A binder at this site has to satisfy several kinds of chemistry at once. The target, a carbohydrate kinase PfkB domain-containing protein from Alphaproteobacteria, presents a strand with backbone groups available for pairing, a hydrophobic patch, and a pocket where acidic and basic side chains lie close together. Every structure described here, and every gain, loss or tie, is computed rather than measured.

Target sequence: MNFQMHSMSASYGQVVGTGLVALDRIHVDEQEPLFEELGGSCGNVLISLAMLGRSVIPLLRLGTDRVGERLERDLRLAGADTKLVWLDEEIRTPVIVEMLDLASSDHSFSFVCPHSFERFGGFEPITLRELEPARPAVSSCAVFYADRVSAAICDAMEAAADGGAIVHFEPSSISDPDLFERALSAAHIFKYSADRLDPDVAERLRPEAFSIVTAGRFGLEVRHDGAAYRCEAIDAGVVKDTCGAGDMVTLGLIDAIIQAGVRGSEGLSLPIVLSGVKSGQRLAAANCAYIGARGLFRERGPQHARTILAAF

Starting minibinder, 67 residues: SLVEIIIYLPDGKKVVFYFPADQKIDRALLRKIGFSEDKIDEALENGGEVFLDADDDSIRKIARDAL

The binder's second strand pairs with the target strand around His107 and Phe109. Its third helix runs through the charged pocket, and its terminal Leu67 rests among hydrophobic target residues. This design begins as the current lead, and each round is built on and compared with whichever design then holds that place.

Round 1 makes Asp57His in the binder's third helix, and our calculations indicate that it strongly disfavors complex formation. Asp57 lies against target Thr242 and hydrogen bonds to the backbone of target Gly244. A small carboxylate suits a loop's backbone amides, and a bulkier, mostly neutral ring may not. The variant cannot be placed reliably on the target, so this remains an inference.

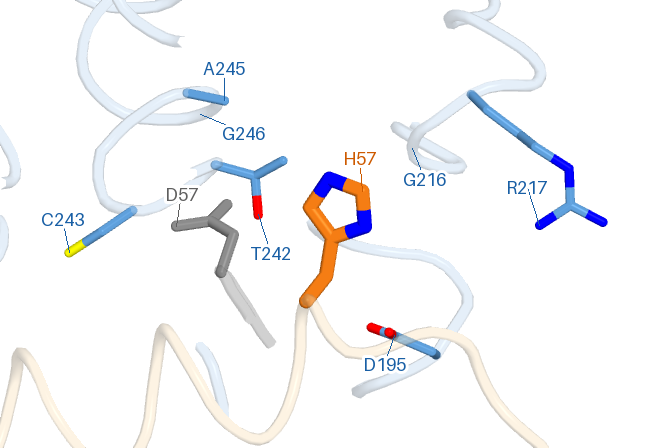
Asp57His overlaid on the lead's pose, with the old side chain gray, the new one orange, and target residues including Thr242, Cys243 and Ala245 blue. Each close-up shows one of several predicted models, with close polar atoms joined by dashes; a bond that most other predictions lack is treated as absent in the text.

Round 2 combines Val15Asn and Asp57Thr, which on this prediction would make binding weaker. Val15, on the second strand, contacts target His107 and Phe109. Asparagine makes that position polar, while threonine removes the charge facing target Gly244. Either could be costly, and no dependable model of the complex emerges to show the new contacts.

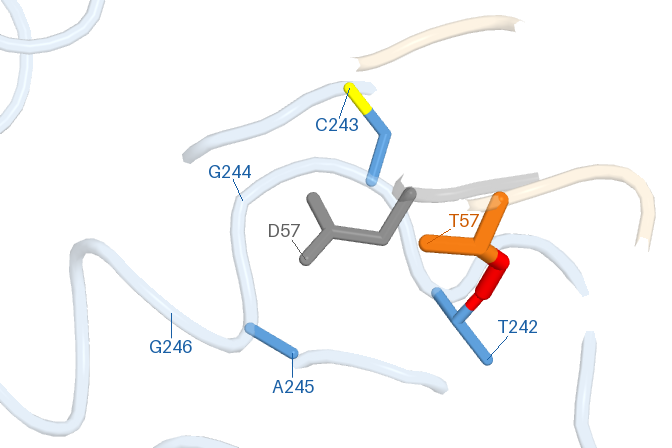
Asp57Thr beside target Thr242 through Gly246.

In round 3, under Phe19Met and Asp55His, interaction with the target is expected to be heavily disfavored. Phe19, on the second strand, leans on target Phe111, whereas the binder's loop residue Asp55 has no lasting contact. Losing the aromatic pairing is a plausible cause, but the variant's placement is uncertain and histidine could also disturb the loop.

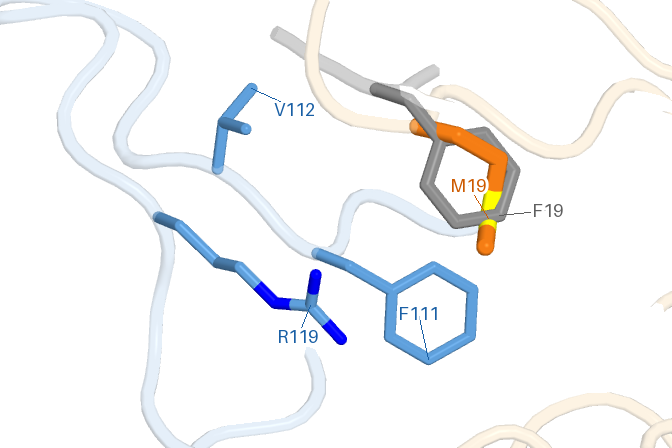
Phe19Met near target Phe111, Val112 and Arg119.

Round 4 brings Asp57Val and Arg60Phe, and honestly, the modelled mutant looks like a long step backward. In the lead's third helix, Arg60 forms salt bridges with target Glu98 and Asp241. Phenylalanine cannot make these, nor can valine replace the side-chain hydrogen bond of Asp57. No clear binding geometry results, perhaps because hydrophobic groups now face polar partners.

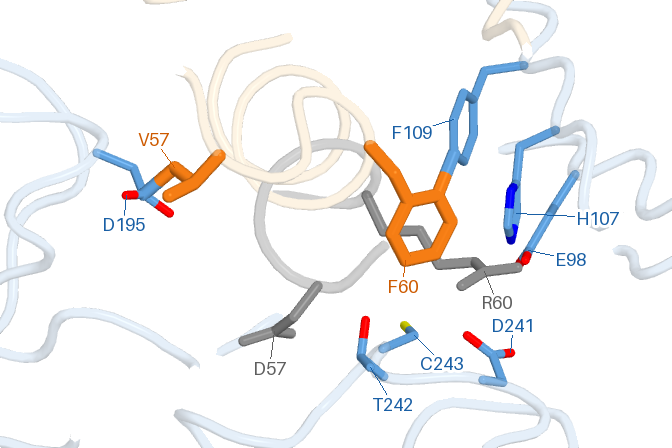
Arg60Phe and Asp57Val among target Glu98, Phe109, Asp241 and Thr242.

What Phe17Lys and Tyr18Phe produce in round 5 is much weaker predicted binding. Both sit on the pairing strand, where Phe17 meets target Phe109 and Phe111, and Tyr18 meets target Met99, Ser108 and Ser110. A charge in the aromatic cluster seems more disruptive than a missing hydroxyl, but the substitutions are not tested separately and their new contacts are unresolved.

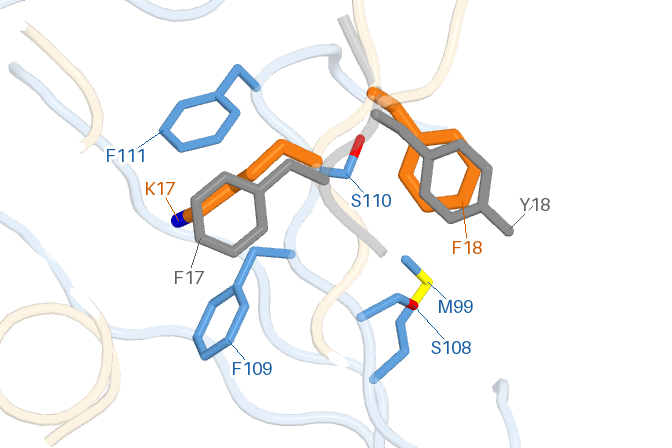
Tyr18Phe and Phe17Lys overlaid on the lead's pose, beside target Met99 and Ser108 through Phe111.

The round 6 variant, Pro20Gln with Ala66Trp, probably binds far worse, according to the calculation. The binder's loop residue Pro20 touches target Val112 and Arg119, and Ala66, in the third helix, sits against target Phe111. Tryptophan may be too large for that space, and glutamine may loosen the loop. There is no trustworthy bound structure to check either idea.

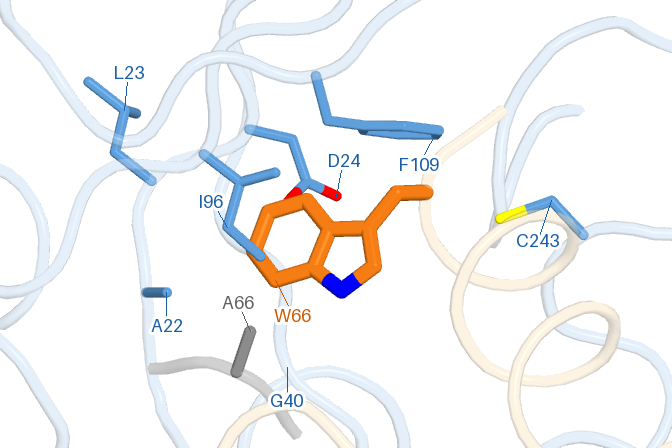
Ala66Trp overlaid on the lead's pose, with target Ala22, Asp24, Ile96 and Phe109.

Round 7 tries Val16Arg and Lys61Leu, which our calculations indicate disfavor complex formation. Val16 pairs with target His107 and Phe109 through its backbone, and Lys61, in the third helix, only grazes target Gly246. These contacts do not explain the loss, and the variant's own are uncertain.

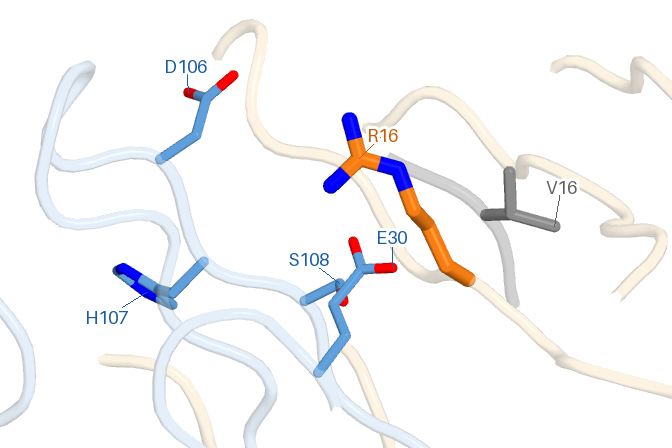
Val16Arg near target Glu30, Asp106, His107 and Ser108.

Round 8 pairs Asp55Leu with Asp65Thr, which on this prediction would make binding much weaker. Asp65, in the third helix, forms salt bridges with target Arg148 and Arg196 and a hydrogen bond with target Ser172. Threonine gives up that charge, while leucine puts a hydrophobic group on a binder loop. With no settled model of the variant, the loss cannot be assigned to either.

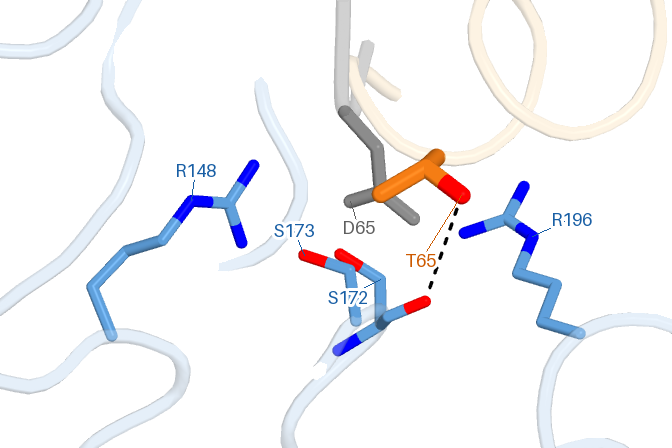
Asp65Thr with target Arg148, Ser172, Ser173 and Arg196.

In round 9, under Arg64Ala and Leu67Glu, the interaction is predicted to be strongly disfavored. Arg64 reaches from the third helix to target Leu20 and Ile96 and pairs with target Asp24. Leu67 nestles among target Leu20, Pro94, Ile96 and Phe111. The new arrangement is unclear, but alanine likely leaves a gap, and glutamate would be costly to bury in a hydrophobic patch.

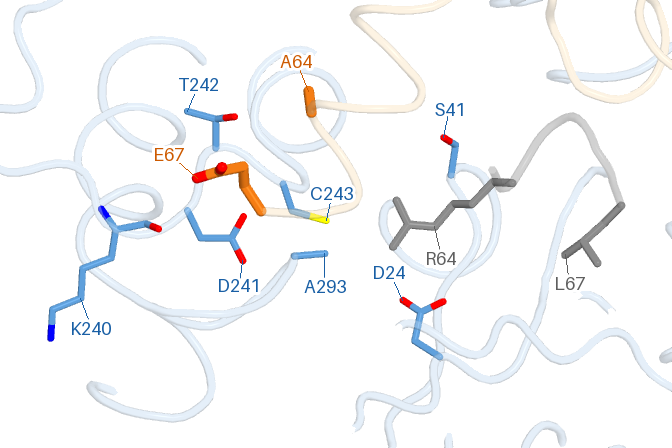
Leu67Glu and Arg64Ala overlaid on the lead's pose, with target Asp24, Ser41 and Lys240 through Cys243.

Round 10 brings Lys13Arg and Val16Thr, and the modelled mutant looks like a large improvement. Both lie on the second strand. Lys13 only brushes target Ser105 and Asp106, whereas Arg13 settles against that serine. Thr16 keeps valine's backbone bonds, and binder Lys14 gains packing on target Asp106 and a backbone bond to target His107. Farther away, binder Arg64 exchanges its salt bridge with target Asp24 for a hydrogen bond to target Ser41.

Threonine retains valine's strand-friendly branched shape while adding polarity. The extended pairing may explain the gain, though neither substitution can claim it alone. Both are carried forward in the current lead.

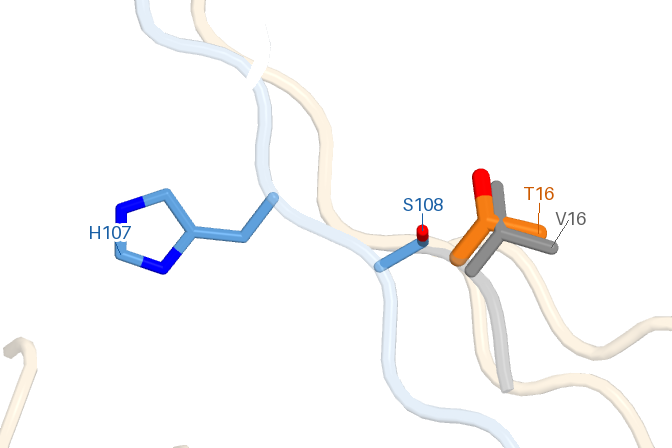
Val16Thr beside target His107 and Ser108.

What Arg64Glu produces in round 11 is much tighter predicted binding. Glutamate gives up the salt bridge that arginine now makes with target Asp247, but keeps the contacts with target Leu20, Gly40, Ser41 and Arg148. It also packs against that serine and hydrogen bonds to its backbone. Nearby, binder Asp56 engages target Thr242 and binder Asp57 closes on target Gly244, while binder Arg60 leaves target Phe109.

A shorter side chain that accepts hydrogen bonds may let the helix seat better, which would outweigh a lost salt bridge. Glu64 joins the current lead.

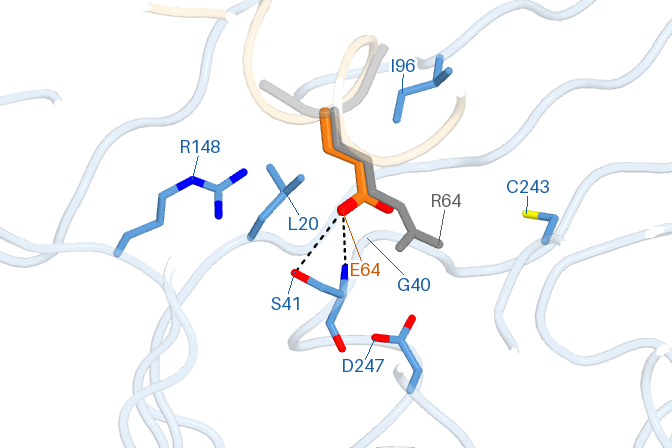
Arg64Glu among target Leu20, Gly40, Ser41, Arg148 and Asp247.

The round 12 variant, Asp65Ser, probably binds about equally, as modelled. Serine loses the salt bridges to target Arg148 and Arg196 and the hydrogen bond to target Ser172. Binder Ile62 gains contact with target Arg196, and binder Asp56 loses a bond to the backbone of target Thr242. The salt bridges may only just repay the cost of stripping water from their charges, or the new packing may compensate. Either way, losing this charge is unlikely to explain round 8 by itself. The current lead keeps Asp65.

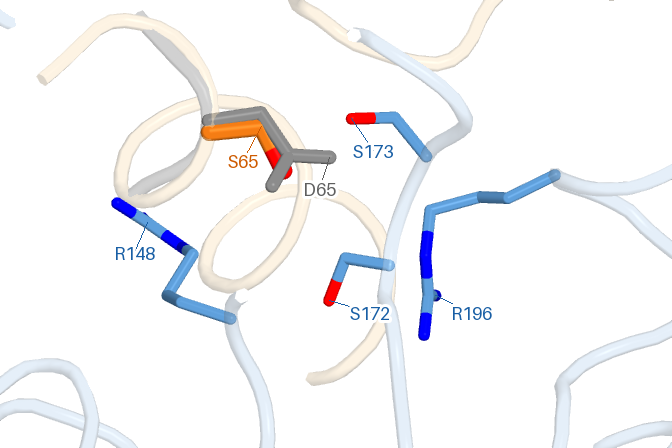
Asp65Ser with target Arg148, Ser172, Ser173 and Arg196.

Round 13 tries Leu9Arg and Asp57Glu, which our calculations indicate are roughly neutral toward complex formation. Position 9, on the binder's first strand, makes no persistent contact before or after. Glu57 bonds to the backbone of target Ala245 and Gly246, where aspartate uses Gly244 and Gly246, and it packs less widely. Binder Asp55 approaches the like-charged target Asp195, and binder Glu64 loses a bond to target Ser41. This stretch of target backbone appears to accept either carboxylate. Neither substitution is kept.

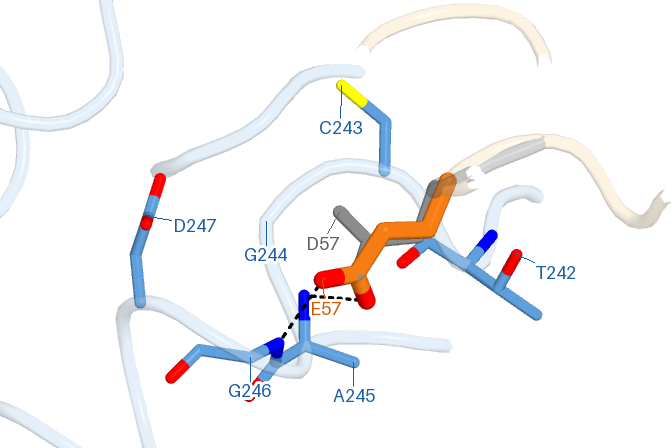
Asp57Glu beside target Thr242 through Asp247.

Round 14 combines Ile33Met and Arg60Lys, which on this prediction would make binding stronger. Met33, in the first helix, keeps isoleucine's backbone hydrogen bond to target Arg196. In the current lead, Arg60 pairs with target Asp24 and Glu98. Lysine retains the Asp24 bridge and the packing on target Ile96 and Cys243, drops the Glu98 bridge and adds contact with target Phe109. Binder Glu64 loses a hydrogen bond to target Ser41. The slimmer lysine may fit this partly hydrophobic space better, but methionine could also contribute. Both are carried forward.

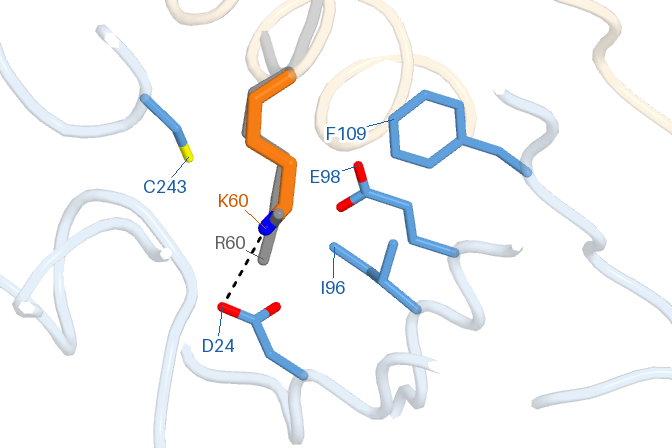
Arg60Lys among target Asp24, Ile96, Glu98, Phe109 and Cys243.

The best design overall carries Lys13Arg, Val16Thr, Ile33Met, Arg60Lys and Arg64Glu, and is predicted to bind far better than the start.

Final sequence: SLVEIIIYLPDGRKVTFYFPADQKIDRALLRKMGFSEDKIDEALENGGEVFLDADDDSIKKIAEDAL

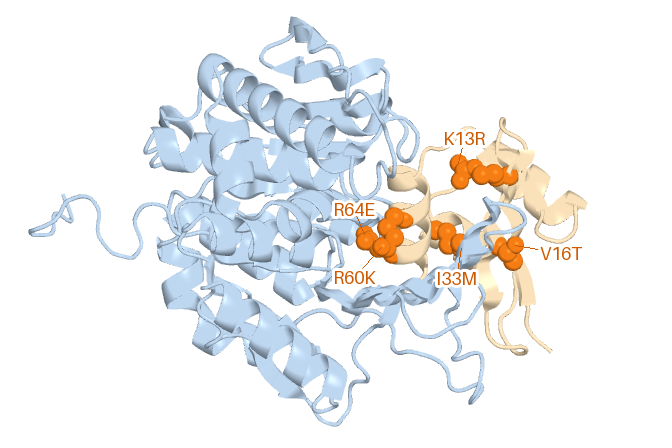
The final complex, with the target pale blue, the binder pale orange, and side chains that differ from the start as orange spheres.

The predictions favor a binder whose second strand pairs with target His107 through Phe111, using the backbone at binder positions 14, 16 and 18. Arg13 and Thr16 are favored together there. Binder Val15, Phe17, Phe19, the small Ala66 and Leu67 cover the hydrophobic surface around target Phe109 and Phe111, although their importance is inferred only from contacts and paired substitutions.

In the third helix, the predictions favor a carboxylate at 57 facing the target backbone, a positive side chain at 60 (lysine, tested alongside Met33), and glutamate over arginine at 64, the one gain traced to a single substitution. Position 65 tolerates serine despite the lost salt bridges. The calculations argue against histidine at 57 and, more tentatively, against other uncharged residues there, charges at 17 or 67, an aromatic ring at 60 and bulk at 66.